User: The target is a LysR family transcriptional regulator from Gammaproteobacteria, possibly just one domain: MSSKKILQEPAARYFLEVVRSGSISEAASRLNVASSAISRQIAKLEASLDTLLFERTARGMQPSAAGELLAAYALRVQMDSDRLFR

The starting binder is a nanobody: QVQLVESGGGLAKPGGSLRLSCVATGTIFSIDAMGWYRQAPGKDRELVAEIESNGRTFYADSVKGRFTISRDDAKNAVYLQMSDLKSEDTAVYYCNILLIRRGRGSIADKAYWGQGTRVTVSS

Where do they meet?

Model: The nanobody's CDR2 lies against the target's S25, A28, S29 and V33 to S36, with framework residue Y37 reaching the target's S36 and R40. CDR3 covers the target's I24, S39, I42 and E46 on helices, and F54, R56 and M61 on strands. Numbering is sequential along each chain, with no antibody scheme, and both chains have an R56.

Every binding verdict here is computed from predicted structures, and nothing is measured. Each step edits the binder and is compared with the template, the best design so far, which changes only when a variant outranks it.

User: Start with A33M and E52G. A33 has no steady contact, while E52 hydrogen-bonds to the target's S25 and S35.

Model: The pair is predicted to bind more weakly, and no reliable complex emerges. Glycine cannot make those side-chain bonds, a plausible cause, though the methionine may contribute.

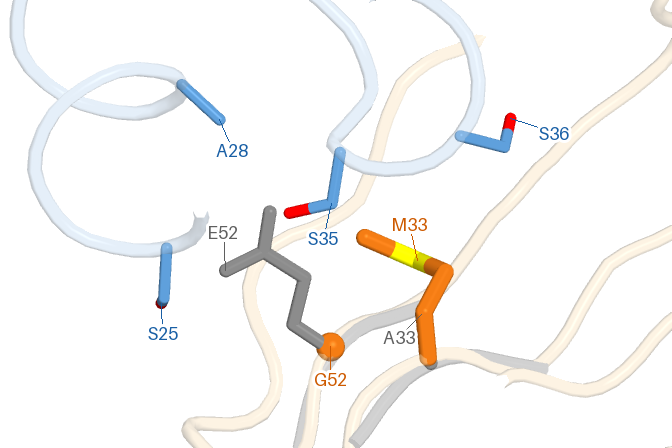
E52G and A33M near the target's S25, A28, S35 and S36, with old side chains gray, new ones orange and target residues blue. In every panel, a dashed line is a polar contact in that particular model; a bond that most other predictions lack is treated as absent in the text.

User: What about E50H with I100Y? E50 rests on the target's A34 and S36, hydrogen-bonding to the latter's side chain and backbone. I100 touches the target's I24.

Model: These are expected to hurt, and the binder's placement becomes uncertain. Histidine may be a poor substitute for the carboxylate, or tyrosine may be too bulky.

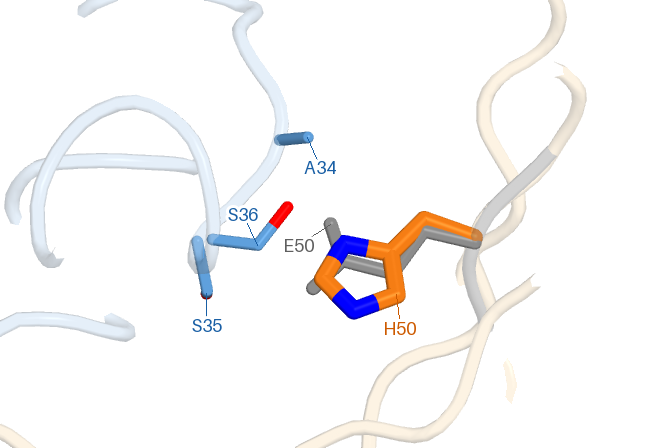
E50H beside the target's A34, S35 and S36.

User: And A108T, where alanine lies against the target's S39?

Model: It is predicted to be neutral, so it is not kept. Threonine touches the target's I24 and I42 instead, while the binder's I107 loses I42. The contacts seem merely to be redistributed.

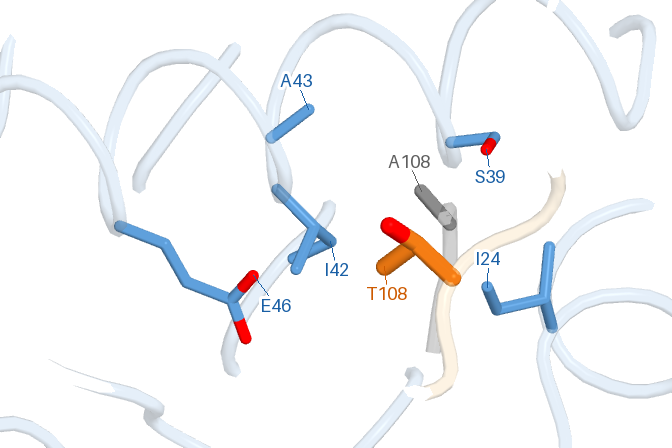
A108T among the target's I24, S39 and I42.

User: Next come R56P and S106D. The binder's R56 sits on the target's A28 and S29 and bonds to the V33 backbone. S106 hydrogen-bonds to the target's E46.

Model: Predicted binding is weaker, with no dependable pose. Proline could distort CDR2, and aspartate could repel the target's E46, but the effects cannot be separated.

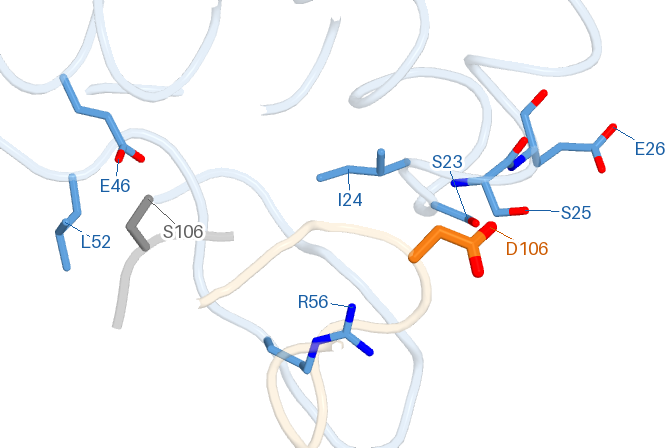
S106D with the target's I24, E46 and L52.

User: What does E50D do alone, at the position bonded to the target's S36?

Model: It is predicted to diminish binding, leaving the docking unresolved. Aspartate keeps the charge but is one carbon shorter, which suggests that reach matters here.

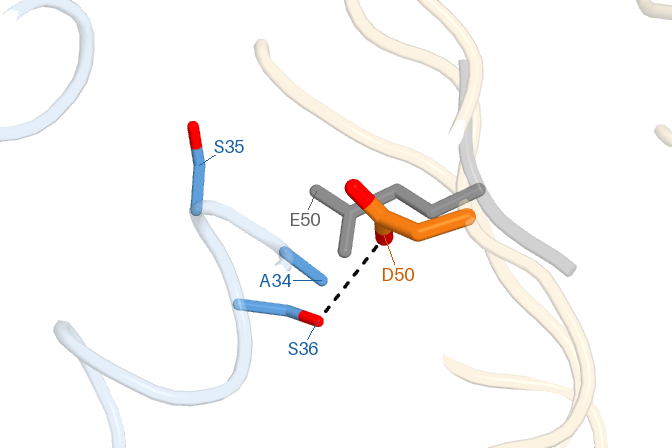
E50D next to the target's A34, S35 and S36.

User: How about F58W? That ring leans on the target's V33 and A34.

Model: Predicted binding is about the same, and the template keeps phenylalanine. Tryptophan covers the same residues, and the binder's E50 gains a hydrogen bond to the target's S35. Either aromatic ring apparently suits this loop.

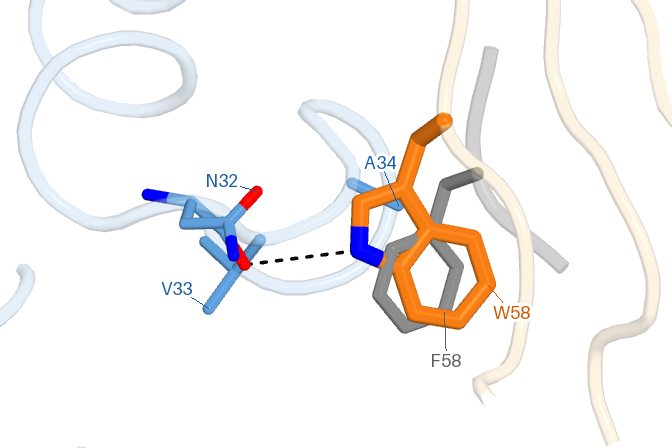
F58W against the target's N32, V33 and A34.

User: Consider E50R, R56K and R101D. The old residues bond to the target's S36, V33 and R56 respectively, R101 through its own backbone.

Model: This variant is predicted to bind more weakly and finds no convincing position. Swapping the acceptor at 50 for a long positive donor is a likely problem, although no edit is isolated.

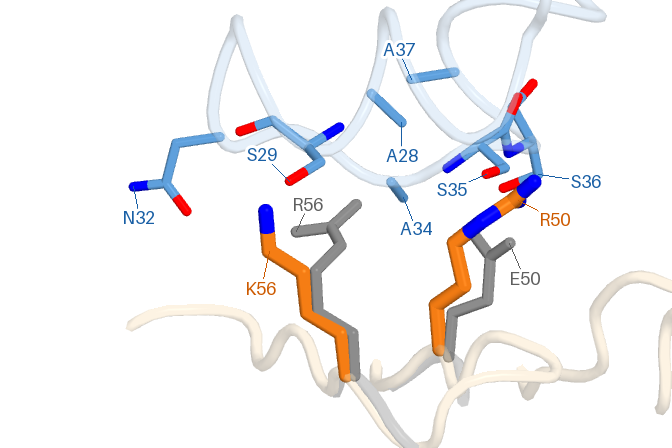
R56K and E50R near the target's A28, S29, A34 and S36.

User: What of E52R, G103A and S106G? E52 bonds to the target's S25 and S35, G103 grazes its R56, and S106 bonds to its E46.

Model: Together they are predicted to be deleterious, and the complex is poorly defined. Losing the carboxylate at 52 could explain both this and the E52G variant, but each carries other edits.

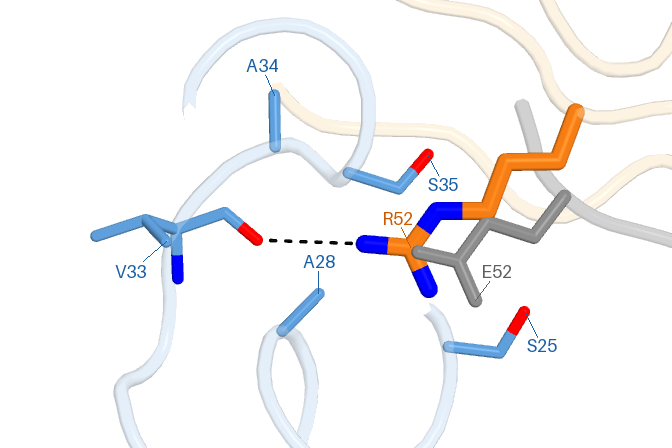
E52R facing the target's S25, A28 and S35.

User: Take E50Q and R56Y, replacing the partners of the target's S36 and of its A28, S29 and V33.

Model: Weaker binding is predicted, without a trustworthy arrangement. Glutamine keeps glutamate's length but not its charge, and tyrosine lacks arginine's flexibility. Either could be responsible.

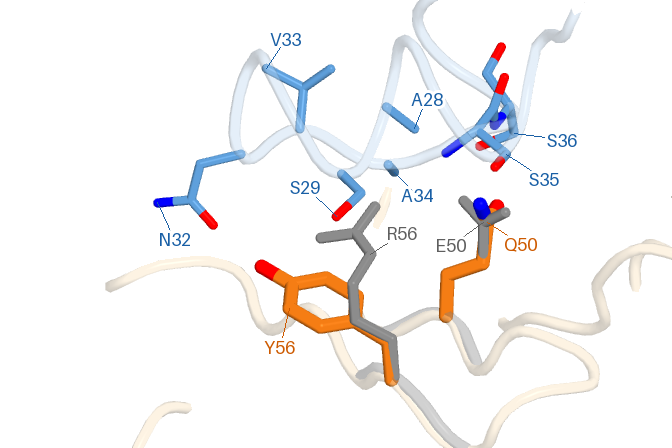
R56Y and E50Q with the target's A28, S29, V33 and S36.

User: Now R102M and I107F. R102 presses against the target's R56, a like charge, and I107 touches the target's I24, I42, F54 and M61.

Model: The pair is predicted to boost binding and becomes the template. M102 lies along the target's R56 and T57. F107 keeps isoleucine's partners, adds the target's S39, A43 and E46, and bonds to E46 through its own backbone. Elsewhere, the binder's D32 forms a salt bridge with the target's R56, and R104 meets the target's E55. Relieved repulsion and a better-filled hydrophobic patch probably help, in unknown shares.

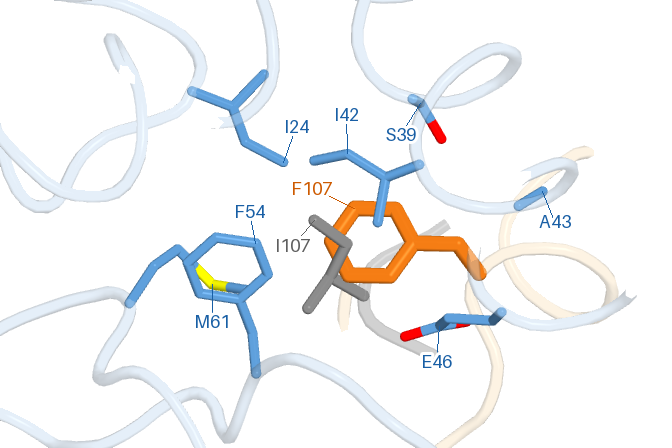
I107F among the target's I24, I42, E46, F54 and M61.

User: From there, what about D32T, R56L and I100V? D32 makes that salt bridge, and the binder's R56 rests on the target's A28 and S29. I100 now touches the target's R56 and bonds to it through its own backbone.

Model: They are expected to hurt badly, and no clear binding mode remains. Contacts may suffer in all three CDRs at once, so the cause is ambiguous.

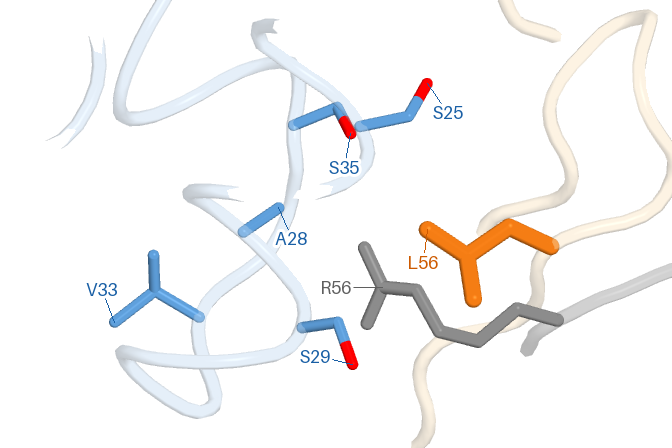
R56L near the target's A28, S29 and V33.

User: And D32G, F58T and R104Y? The old residues contact the target's R56, its N32 to A34 loop, and its E55, respectively.

Model: Predicted binding is much weaker, and the pose is unreliable. Removing an aromatic ring and two charges that face opposite charges may simply cost too much.

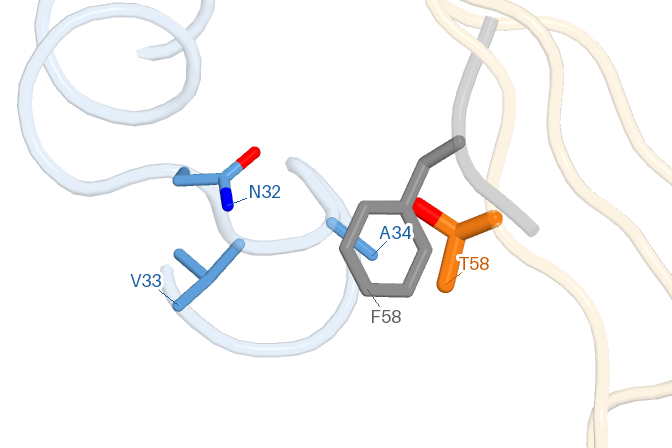
F58T beside the target's N32, V33 and A34.

User: Try E50Q, F58W and G103N. E50 now bonds to the backbone of the target's S35 as well as to S36, F58 covers the same loop, and G103 pairs backbone to backbone with the target's R56.

Model: This set is predicted to diminish binding sharply, with no settled complex. F58W is neutral on the earlier template, so suspicion falls more on the lost charge at 50 or the lost glycine flexibility at 103.

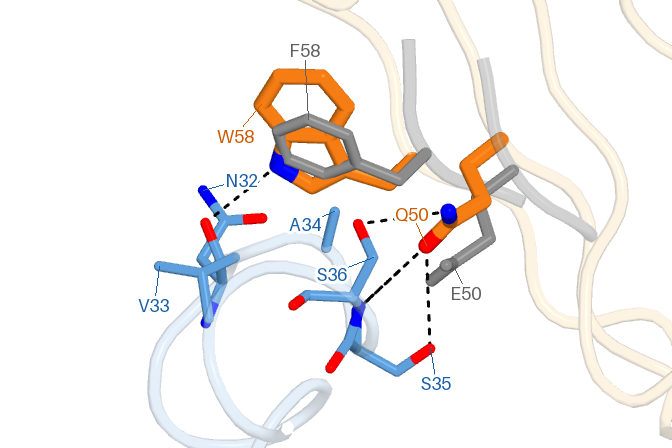
E50Q and F58W along the target's N32 to S36.

User: What about I100V by itself, at the residue touching and bonding to the target's R56?

Model: It is predicted to bind more weakly. Valine still touches that arginine but loses the backbone bond. The binder's F58, M102 and F107 lose the target's N32, R56 and E46 respectively, though R104 gains the target's L52. Isoleucine's extra carbon may help seat CDR3.

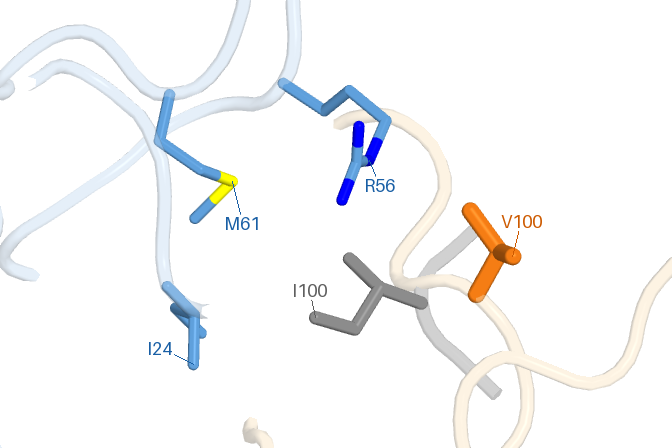
I100V with the target's I24, R56 and M61.

User: And R56L alone, where the binder's arginine lies over the target's A28 and S29?

Model: That is predicted to be strongly deleterious, and the binder has no well-defined placement. This edit could by itself account for the D32T, R56L and I100V result. Arginine's length and polar tip probably suit this helix end better than a short, branched hydrocarbon.

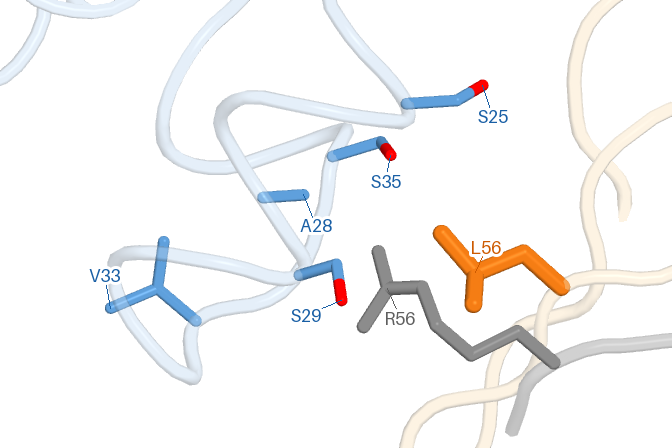
R56L by the target's S25, A28, S29 and V33.

User: How do R104S and S106R fare? R104 touches the target's E55, while S106 now only brushes its E46 and L52.

Model: They are expected to hurt. R106 forms a salt bridge with the target's D50, bonds to the E46 and D50 backbones and touches L52. However, S104 has no steady partner, the binder's E50 and L98 lose packing against the target's S35, and M102 leaves T57. The new bonds apparently cannot offset those losses.

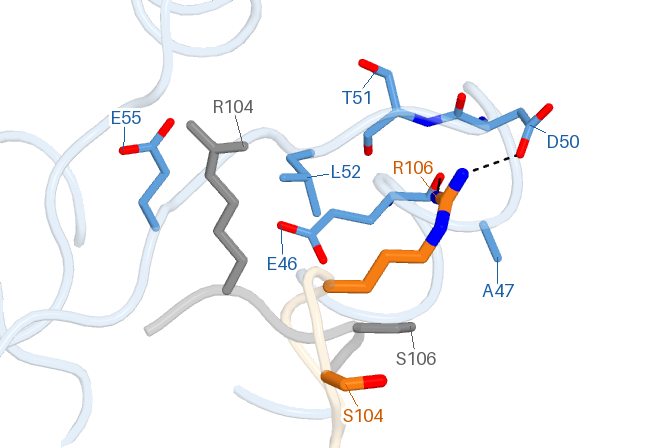
S106R and R104S near the target's E46, D50, L52 and E55.

User: What happens with E50A, at the glutamate bonded to the target's S35 and S36?

Model: The variant is predicted to bind far more weakly, with no credible docking. Alanine has no side-chain acceptor. Together with E50D, this suggests that the backbone NH groups and serine hydroxyl at this helix start need a polar group with glutamate's reach.

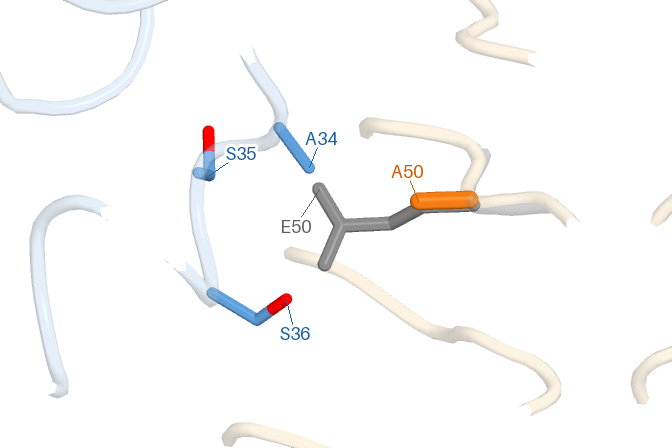
E50A opposite the target's A34, S35 and S36.

User: What about A111M? That alanine has no steady target contact.

Model: It is predicted to be beneficial and joins the template. Methionine settles against the target's S39 and R40, while the binder loses D32's salt bridge and Y37's hydrogen bond to R40. The long, flexible side chain likely buries enough additional surface to outweigh both.

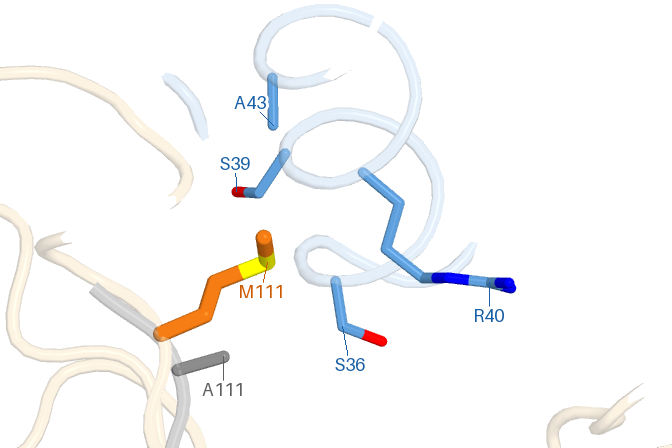
A111M beside the target's S36, S39, R40 and A43.

User: And F29S, G105T and K110Q? F29 and K110 lack steady contacts, and G105 skims the target's L52.

Model: Predicted binding is stronger, so all three are carried forward. Q110 hydrogen-bonds to the target's R56, the binder's S29 stays without a steady partner, and T105 still only skims L52. Trading a positive charge for a neutral amide near that arginine is a plausible reason, but no variant isolates it.

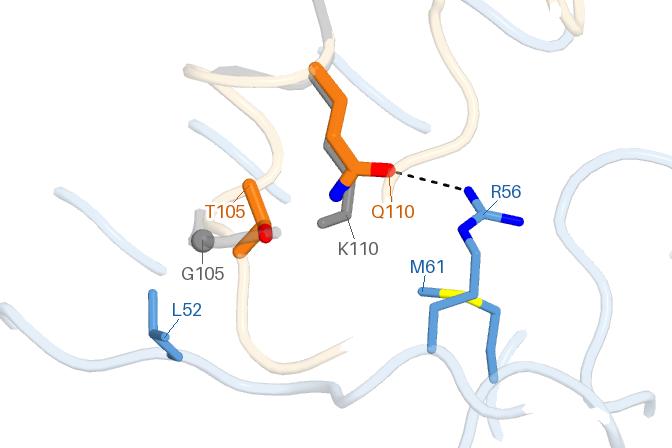
K110Q and G105T with the target's L52, R56 and M61.

User: Which design comes out best overall?

Model: The one carrying F29S, R102M, G105T, I107F, K110Q and A111M, which has a confidently modelled interface and is predicted to bind far more tightly than the start: QVQLVESGGGLAKPGGSLRLSCVATGTISSIDAMGWYRQAPGKDRELVAEIESNGRTFYADSVKGRFTISRDDAKNAVYLQMSDLKSEDTAVYYCNILLIRMGRTSFADQMYWGQGTRVTVSS

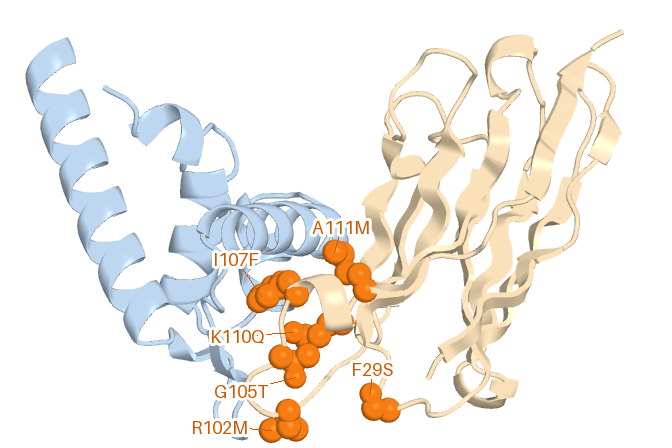
The whole final complex, target pale blue and binder pale orange, with side chains that differ from the start as orange spheres.

User: So what does this target want from a binder?

Model: In CDR2, the predictions favor glutamate at 50 against the target's S35 and S36, arginine at 56 over its A28 and S29, and an aromatic ring at 58 on its V33 and A34. Glutamate at 52 also looks worth keeping, though it is never edited alone.

In CDR3, they favor isoleucine at 100 and methionine at 111, the latter against the target's S39 and R40. Evidence from combined edits supports phenylalanine at 107 in the patch formed by the target's I24, I42, F54 and M61, uncharged residues at 102 and 110 around its R56, and arginine at 104 beside its E55.

They disfavor shortening the binder's E50 or I100, putting leucine at 56, and probably placing positive charge near the target's R56 or adding a salt bridge at the expense of existing packing.